Designing a minibinder against a Eubacteriales sigma factor

The target is a sigma-70 family RNA polymerase sigma factor from Eubacteriales, possibly just one domain of it.

Target sequence: MTHTMLLSLISTLDQMQQTYFHGFFEEQDPLLFRYAVYLMRDHHQAEEALQNAWLQCLSNRETFFAIPENIRPAWMRSVLRNAAHDLYRQARRFVPLDDDWDAPAPDPGDTDGIVSIIRSMPEQYRQVLELKFLLEWSDEMIAQKLGLTLNATYTRISRGKKLLRERLIQEGYADETN

Starting binder sequence: MKKKKKYTAYEFKILRLVAPFLSKSFLRSLIAFILSENDPSEFSPEQRKAFEAFMEAARKRLEEDDEDQ

Predicted structure:
């Protein structure tokens, strides 16, 4: 049944889309399967999650073909992660799992965490970062607005960026190498 | 009870600010998620300007060489 549904959805694509999708599937399916095994710890459930992810991809074909080609692998990983998460929750309802499942990786769809990090910063740093990067003021305008020397302005911006980076690392959004 | 996430111009400006610091893996997933939940052709002029600025910052981040081993 799932195989039949997949073939039916593929047949609704135009010929150029079918040709592209075939190549994309051949390239990505083995990579995604390995990722699914990593997520599920079970080859059967990994195959089920992956099948669901491909069906979701084709059900959202307009989105898939609208995104840039170099982003499509990451898109498929996100689709697969959601499908795996749904299956993982089903298993958890019957057998409690360890609490390590999703600790390190933030949900790409939840930017409220990033906004919260910025809003929780000390006001002097949040203020200069907003003026410089959100409003795109020159350093001279920022210095004049805040009653700072140019050097104090540069220092505050630098410290604010460093603090922001540190908090992003703490919350898992950034790598320590930056 | 999943809600569709519609991004405002303010949120894109925040994402532009943080894009140089984000891991490439998270940044790729974030871009894919934004495009899955939003249609850029429906953005207001303000949203579109902010989105394009974010995408430019994201491209620069993704084009950086990875760390040496």
């Amino acid at each position: 049944m799932t195989h039949t549904m997949l073939l039916s959805l593929i047949s609704t694509l135009d010929q150029m889309q079918q040709t592209y999708f075939h190549g994309f599937f051949e390239e990505q399916d083995p990579l995604l399967f390995r990722y699914a095994v990593y997520l599920m710890r079970d080859h059967h459930q990994a195959e089920e999650a992956l099948q669901n992810a491909w069906l979701q991809c084709l059900s959202n074909r307009e989105t898939f073909f609208a995104i840039p080609e170099n982003i499509r692998p990451a898109w498929m990983r996100s689709v697969l992660r959601n499908a795996a998460h749904d299956l993982y929750r089903q298993a958890r309802r019957f057998v409690p799992l360890d609490d390590d499942w999703d600790a390190p990786a933030p949900d790409p769809g939840d930017t409220d965490g990033i906004v919260s990090i910025i809003r929780s910063m000390p006001e002097q740093y949040r203020q200069v970062l907003e003026l410089k990067f959100l409003l795109e003021w020159s350093d001279e305008m920022i210095a004049q607005k805040l009653g700072l020397t140019l050097n104090a302005t540069y220092t505050r911006i630098s410290r604010g960026k460093k603090l922001l980076r540190e908090r992003l690392i703490q919350e898992g959004y950034a790598d320590e190498t930056n | 009870m999943k809600k569709k996430k519609k991004y405002t111009a303010y949120e894109f400006k925040i994402l532009r600010l943080v894009a140089p610091f984000l891991s490439k893996s998270f940044l790729r997933s974030l871009i894919a998620f934004i495009l899955s939940e939003n249609d850029p052709s429906e953005f207001s002029p303000e949203q579109r300007k902010a989105f394009e600025a974010f995408m430019e910052a994201a491209r620069k981040r993704l084009e950086e060489d990875d760390e040496d081993q």

The structures and binding effects described here, however plausible, are computed rather than measured.

1. The first design is p.Arg16Trp/p.Phe21Leu/p.Leu30Lys. In the starting binder, our baseline, Arg16 forms a salt bridge with target Glu136, Phe21 lies against target Lys161, Arg165 and Leu168, and Leu30 meets target Thr111. The variant is predicted to bind less avidly than the baseline. The binder moves, Trp16 and Lys30 only graze the target, and Leu21 keeps just target Leu168. Lost hydrophobic contact is a likely cause, though no single change can be blamed.

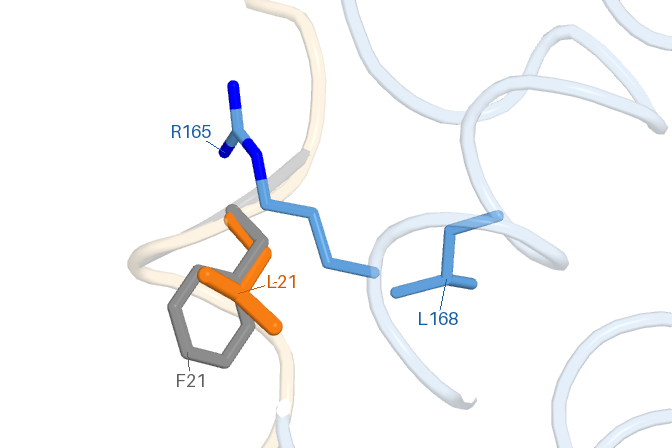
Position 21 in p.Phe21Leu beside target Arg165 and Leu168, with the old side chain gray, the new one orange and target residues blue. Throughout, dashed lines are the polar contacts of just the one model drawn; some don't hold up in repeat predictions, and the text doesn't count them.

2. Next comes p.Tyr7His/p.Ile14Tyr/p.Arg16Tyr. Binder Tyr7 rests on target Thr111, Ile14 sits among target Val115, Ile118 and Leu134, and Arg16 pairs with target Glu136. This variant is predicted to be affinity-lowering. Tyr14 keeps those neighbors and hydrogen-bonds to target Glu130, while Tyr16 finds target Phe133. But the binder shifts, His7 hardly reaches Thr111, and binder Tyr10 leaves Leu134. The new contacts apparently fail to pay for the old.

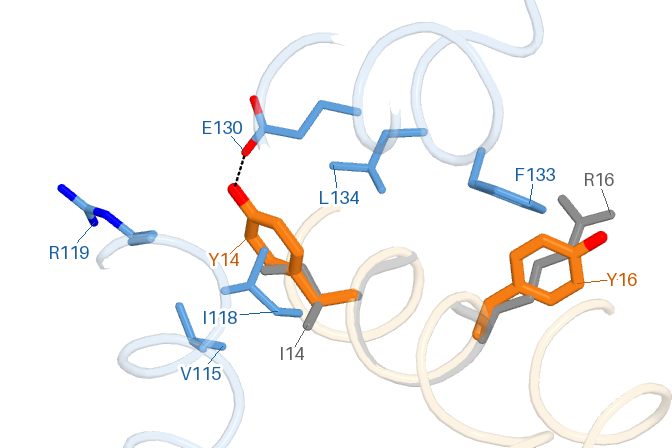
Changes p.Ile14Tyr/p.Arg16Tyr with target Val115, Ile118, Glu130, Phe133 and Leu134.

3. Design p.Ile14Val/p.Arg16Ala/p.Glu67Asp alters the same hydrophobic contact and salt bridge, plus a loop residue with no lasting hold on the target. The predicted change in binding is essentially none, and the baseline stays. The binder settles differently: Val14 keeps target Val115 and Ile118 but loses Leu134, and Ala16 and Asp67 touch nothing consistently. A smaller branched side chain seems tolerable at 14, and the salt bridge looks dispensable.

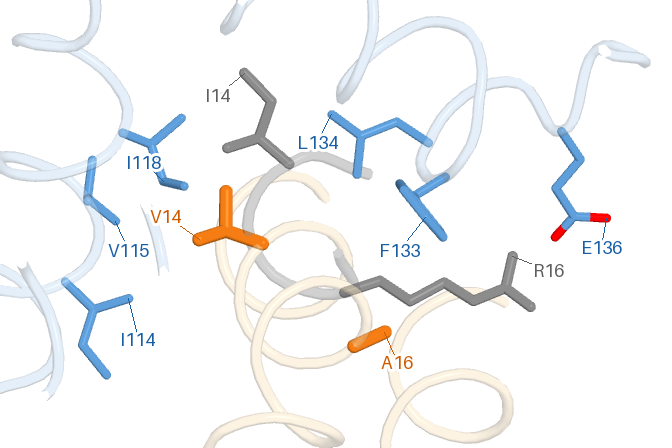
Changes p.Ile14Val/p.Arg16Ala with target Val115, Ile118, Leu134 and Glu136.

4. In p.Tyr7Phe/p.Ile14Leu/p.Leu17Phe, the changes at 7 and 14 are joined by one at Leu17, which contacts target Phe133 and Leu164. Once they are made, the binder is expected to grip more loosely than the baseline. Phe7 keeps target Thr111, Leu14 loses target Leu134, and Phe17 adds target Ile118 and Leu129, while binder Val18 parts from Leu164. The larger ring may crowd its neighbors, though its effect is not isolated.

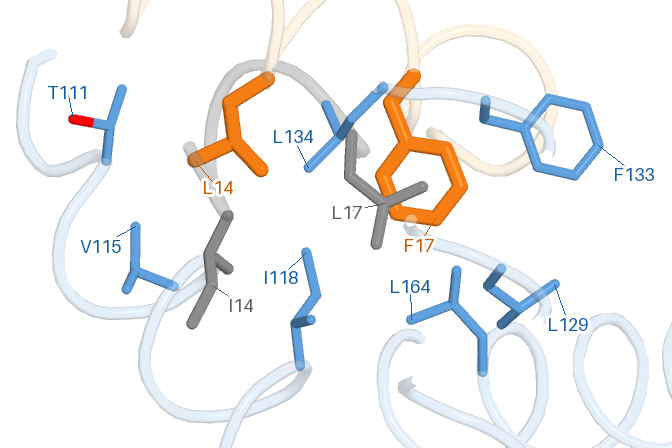
Changes p.Ile14Leu/p.Leu17Phe with target Val115, Ile118, Leu129, Phe133 and Leu164.

5. Change p.Ser23Lys falls in the loop after the binder's first helix, where serine makes a backbone-to-backbone hydrogen bond with target Tyr173. Predicted affinity rises, and this becomes the baseline. Lys23 keeps that bond, adds one to the backbone of target Gly172, and lies along target Tyr173, Ala174 and Asp175. Its length probably lets it follow this target loop as serine cannot, and its positive charge may suit the acidic surroundings.

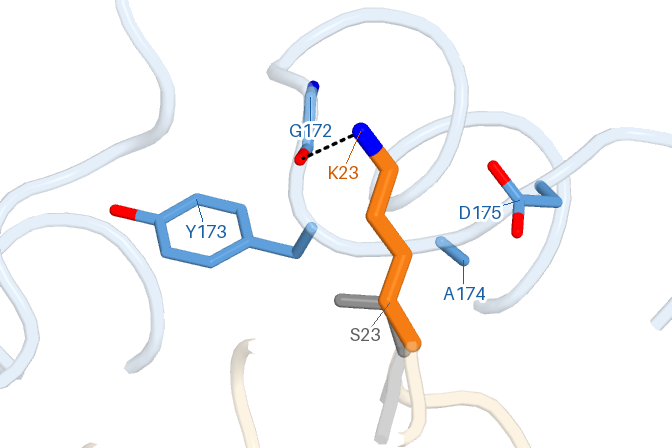
Change p.Ser23Lys with target Gly172, Tyr173, Ala174 and Asp175.

6. With p.Arg16Asn, the residue bridging to target Glu136 is changed alone. The variant is predicted to bind about as well as the baseline, which is retained. Asn16 has no stable partner, while binder Lys13 gains a hydrogen bond to the backbone of target Leu134. As in design 3, the salt bridge seems worth little, perhaps because water competes for both charges.

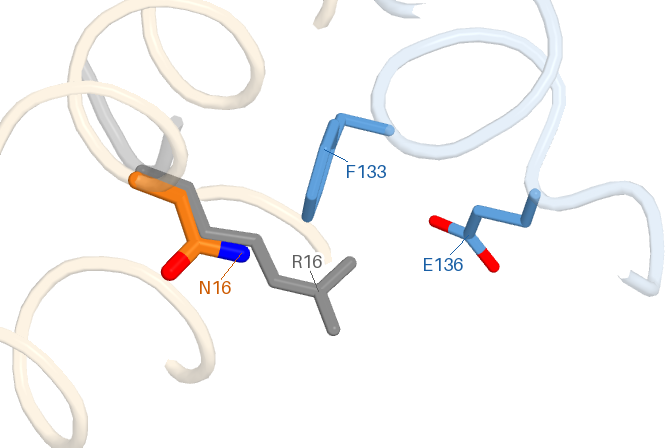
Change p.Arg16Asn with target Phe133 and Glu136.

7. Change p.Leu17Arg replaces the leucine that meets target Phe133 and Leu164. The prediction marks it as strongly affinity-lowering. Arg17 keeps only Phe133, and binder Phe21 loses target Lys161, although binder Tyr10 gains contacts with target Val115 and Arg119. The likely problem is placing a charge, which prefers water, on a hydrophobic patch.

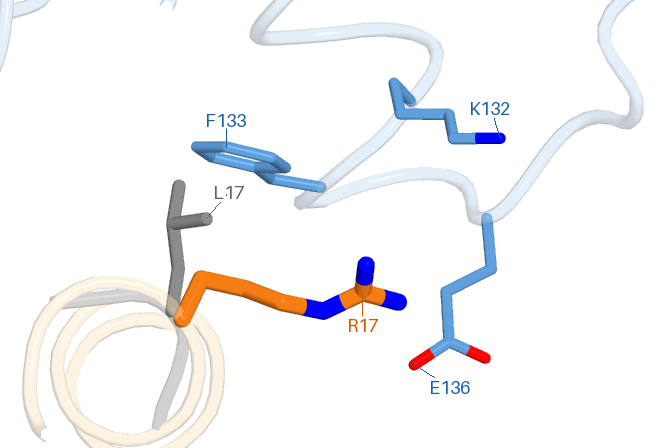
Change p.Leu17Arg with target Lys132, Phe133 and Glu136.

8. Design p.Leu15Tyr alters a first-helix residue that leans on target Thr111. Computed binding shows a decrease. Tyr15 only brushes target Thr111 and Ile114, suggesting that the long, rigid ring cannot settle where leucine fits.

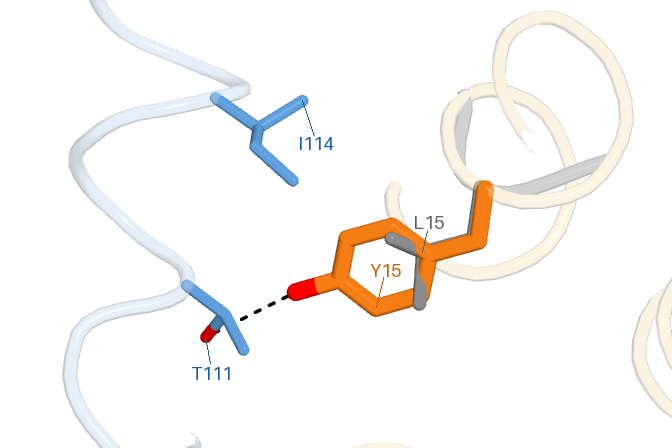
Change p.Leu15Tyr with target Thr111 and Ile114.

9. Change p.Glu42Asp shortens a binder loop residue that makes no regular contact with the target. With it in place, the binder is expected to grip about as tightly as before, and the baseline stands. Asp42 also stays clear of the target and carries the same charge, so there is little reason for a difference.

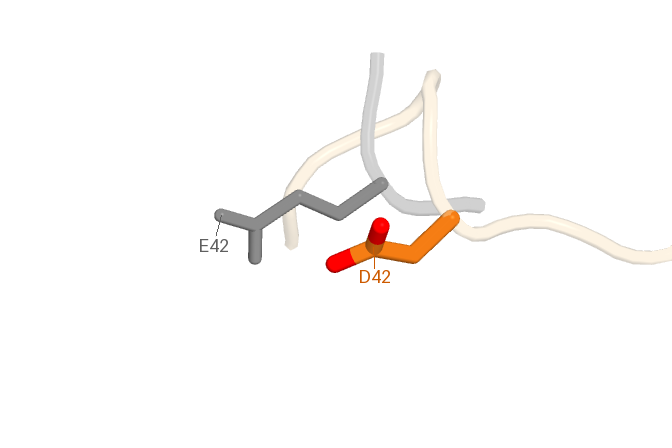
Change p.Glu42Asp, with no target residue near enough to draw.

10. Next is p.Tyr10Asp/p.Leu15Ile/p.Asp66Ile. Binder Tyr10 covers target Leu134, Leu15 meets target Thr111, and Asp66 has no consistent partner. Predicted affinity falls sharply. Ile15 keeps Thr111, but neither Asp10 nor Ile66 engages the target, the binder moves, and its Phe21 loses target Lys161. Trading an aromatic ring for a short acid beside Leu134 is the likeliest culprit, though it is not tested alone.

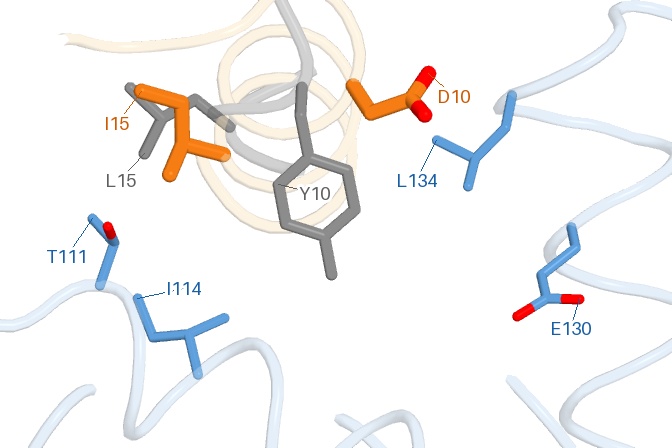
Changes p.Tyr10Asp/p.Leu15Ile with target Thr111, Ile114, Glu130 and Leu134.

11. Design p.Leu15Lys/p.Lys23Leu/p.Phe26Trp involves the leucine on target Thr111, the lysine along target Gly172 to Asp175, and a second-helix phenylalanine touching target Pro106, Pro108, Ile114 and Tyr173. It is predicted to bind far less avidly than the baseline. The model cannot place this binder reliably, so there are no new contacts to read. A charge at 15, lost side-chain hydrogen bonding at 23 and extra bulk at 26 could each contribute.

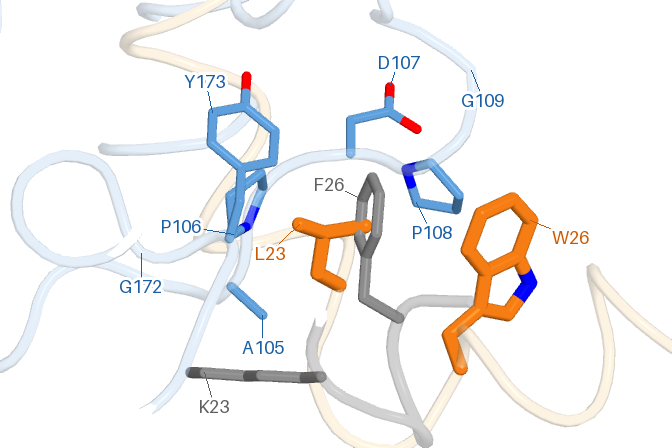
Changes p.Lys23Leu/p.Phe26Trp laid onto the baseline's position, with target Pro106, Pro108, Gly172 and Tyr173.

12. Change p.Arg61Glu reverses a charge in the binder's third helix, at a residue with no persistent target contact. It is predicted to be affinity-preserving, and the baseline is kept. The binder shifts, but Glu61 remains off the interface, which probably explains why its charge matters so little.

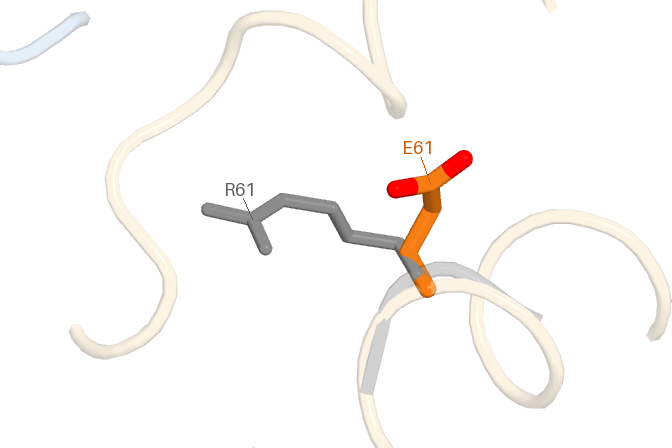
Change p.Arg61Glu, with no target residue within drawing range.

13. In p.Lys5Arg/p.Phe21Trp/p.Glu63Ala, binder Lys5 skims target Gly109, Thr111 and Asp112, Phe21 lies against target Lys161, Arg165 and Leu168, and Glu63 has no stable partner. Computed binding shows an increase, and the design becomes the baseline. The binder adjusts its position, Arg5 forms a salt bridge with Asp112, and Trp21 adds target Leu164 to the old contacts, while Ala63 stays uninvolved. The broader ring plausibly covers more of the leucines and the hydrocarbon stems of Lys161 and Arg165, but its share cannot be separated from that of the other changes.

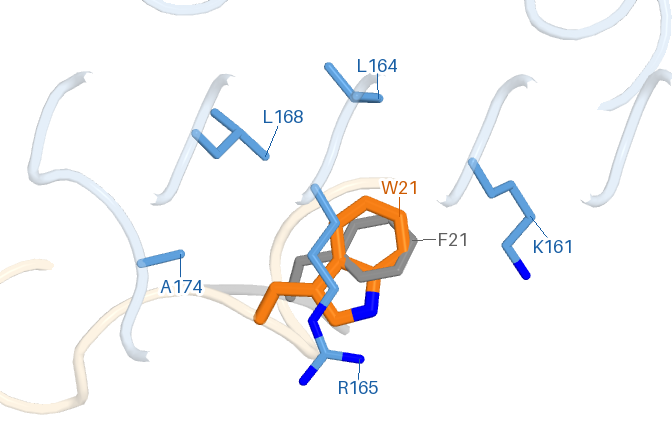
Change p.Phe21Trp with target Lys161, Leu164, Arg165 and Leu168.

14. Change p.Ser29Lys concerns a second-helix serine touching target Pro108. Once it is made, the expected grip is about as tight as the baseline's, and it is not carried forward. Lys29 touches the same proline and finds nothing new, so the added length and charge seem to go unused.

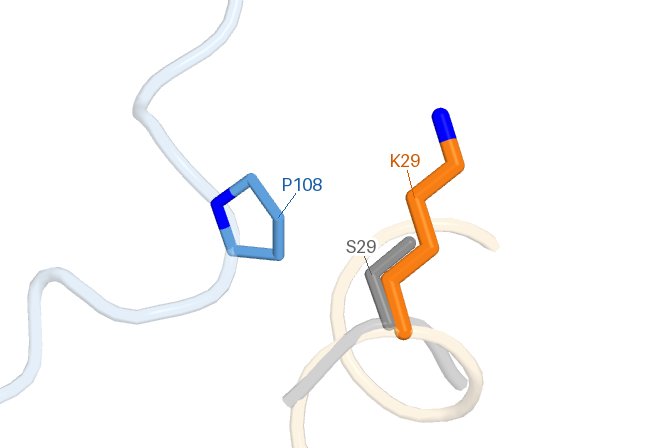
Change p.Ser29Lys with target Pro108.

15. One helical turn along, p.Phe33Glu replaces a ring that rests on target Gly109. Predicted affinity falls. Glu33 makes only glancing contact with target Pro108 and Gly109. A flat ring can lie close against glycine's exposed backbone, and a flexible, charged side chain is probably a poor substitute.

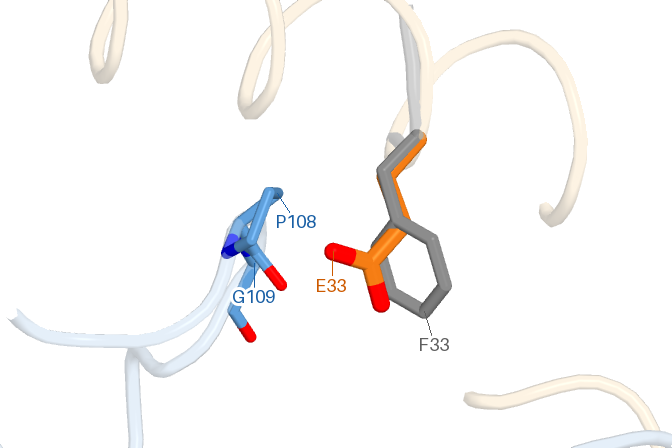
Change p.Phe33Glu with target Pro108 and Gly109.

16. Design p.Leu15Asn/p.Val18Asn/p.Trp21Ala runs along one face of the first helix. Leu15 meets target Thr111, Val18 nestles among target Ile114, Leu164 and Leu168, and Trp21 spans target Lys161, Leu164, Arg165 and Leu168. The variant is predicted to bind much less avidly than the baseline. No dependable bound structure emerges. Together, the polar amides and the small alanine presumably remove too much hydrophobic surface.

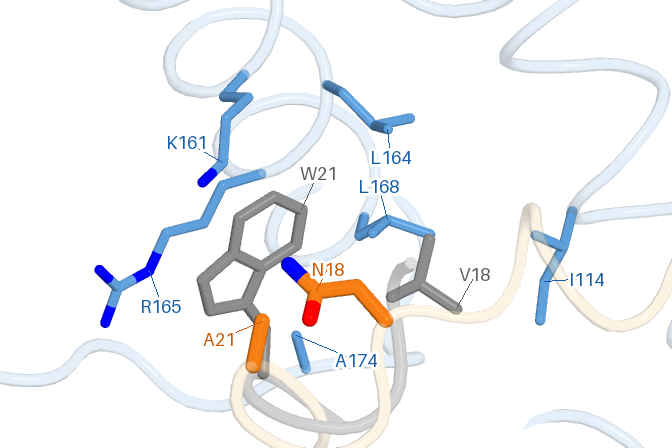
Changes p.Val18Asn/p.Trp21Ala laid onto the baseline's position, with target Ile114, Lys161, Leu164, Arg165 and Leu168.

17. Change p.Phe26Glu replaces the ring that sits among target Pro108, Ile114 and Tyr173. It is predicted to be severely affinity-lowering. Glu26 retains only Tyr173, and the binder slides: its Tyr7 and Leu15 leave target Thr111, and Leu15 and Leu22 take over from Val18 on Ile114. The ring appears to be an anchor that an acid cannot replace.

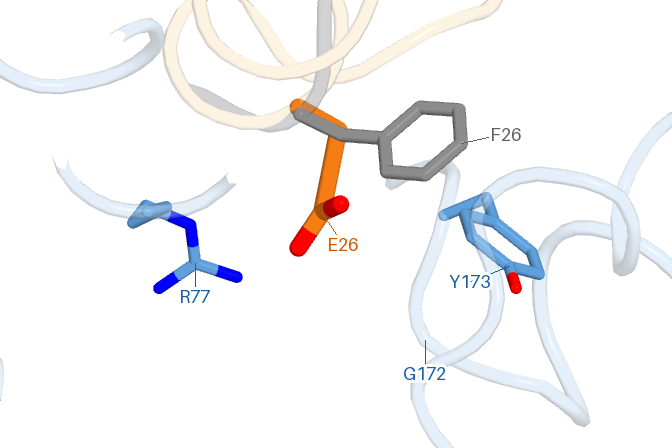
Change p.Phe26Glu with target Arg77, Gly172 and Tyr173.

18. In p.Glu11Tyr/p.Leu17Met/p.Val18Leu, binder Glu11 touches target Thr111 near the like-charged Asp112, Leu17 meets target Phe133 and Leu164, and Val18 meets target Ile114, Leu164 and Leu168. Computed binding shows a large decrease. Tyr11 and Met17 keep the old packing partners, but Leu18 loses Ile114 and the binder shifts. Its Arg5 salt bridge and Tyr7 hydrogen bond to Thr111 disappear, despite some new contacts elsewhere. Extra bulk may unseat the helix, outweighing any relief of charge repulsion, though which change is responsible is unclear.

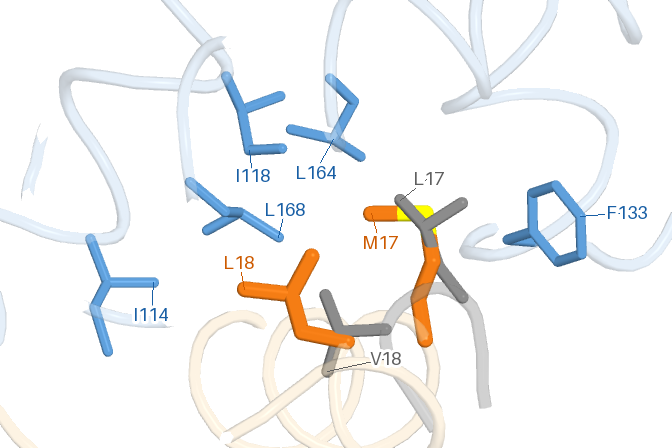
Changes p.Leu17Met/p.Val18Leu with target Ile114, Ile118, Phe133, Leu164 and Leu168.

The best overall is design 13, which carries p.Lys5Arg/p.Phe21Trp/p.Ser23Lys/p.Glu63Ala relative to the start. It is predicted to bind far better than the starting binder, with a confidently modelled interface.

Final binder sequence: MKKKRKYTAYEFKILRLVAPWLKKSFLRSLIAFILSENDPSEFSPEQRKAFEAFMEAARKRLAEDDEDQ

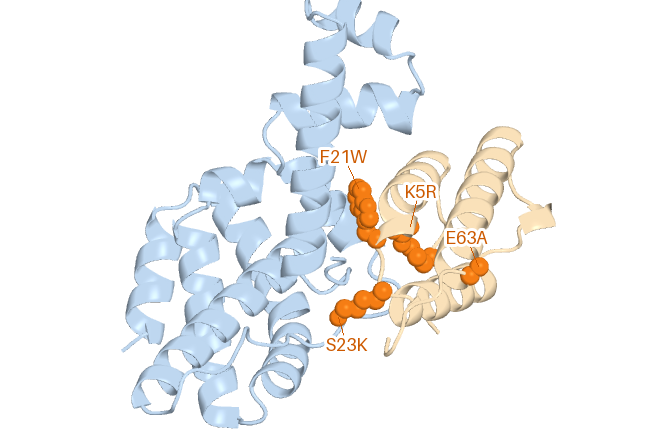
The whole final complex, with the target pale blue, the binder pale orange and the side chains that differ from the start as orange spheres.

For this target, the predictions favor a closely fitted hydrophobic face on the binder's first helix. That means a modest branched side chain at 14 against target Val115 and Ile118, leucine at 15 on target Thr111, leucine at 17 on target Phe133 and Leu164, and valine at 18 beside target Ile114 and Leu168. Tyrosines at 7 and 10 and a large aromatic at 21 extend that face, though the evidence for these, and for 14 and 18, comes from combined changes.

Beyond that helix, the predictions favor lysine at 23 along the target's Gly172 to Asp175 loop, phenylalanine at 26 among target Pro108, Ile114 and Tyr173, and phenylalanine at 33 over target Gly109. Arginine at 5 may help by pairing with target Asp112. Binder positions 16, 29, 42 and 61 tolerate the single changes tried. The things to avoid are charges at 17, 26 and 33, polar replacements across the hydrophobic face, and extra bulk at 15 or, less certainly, at 14, 17 and 18.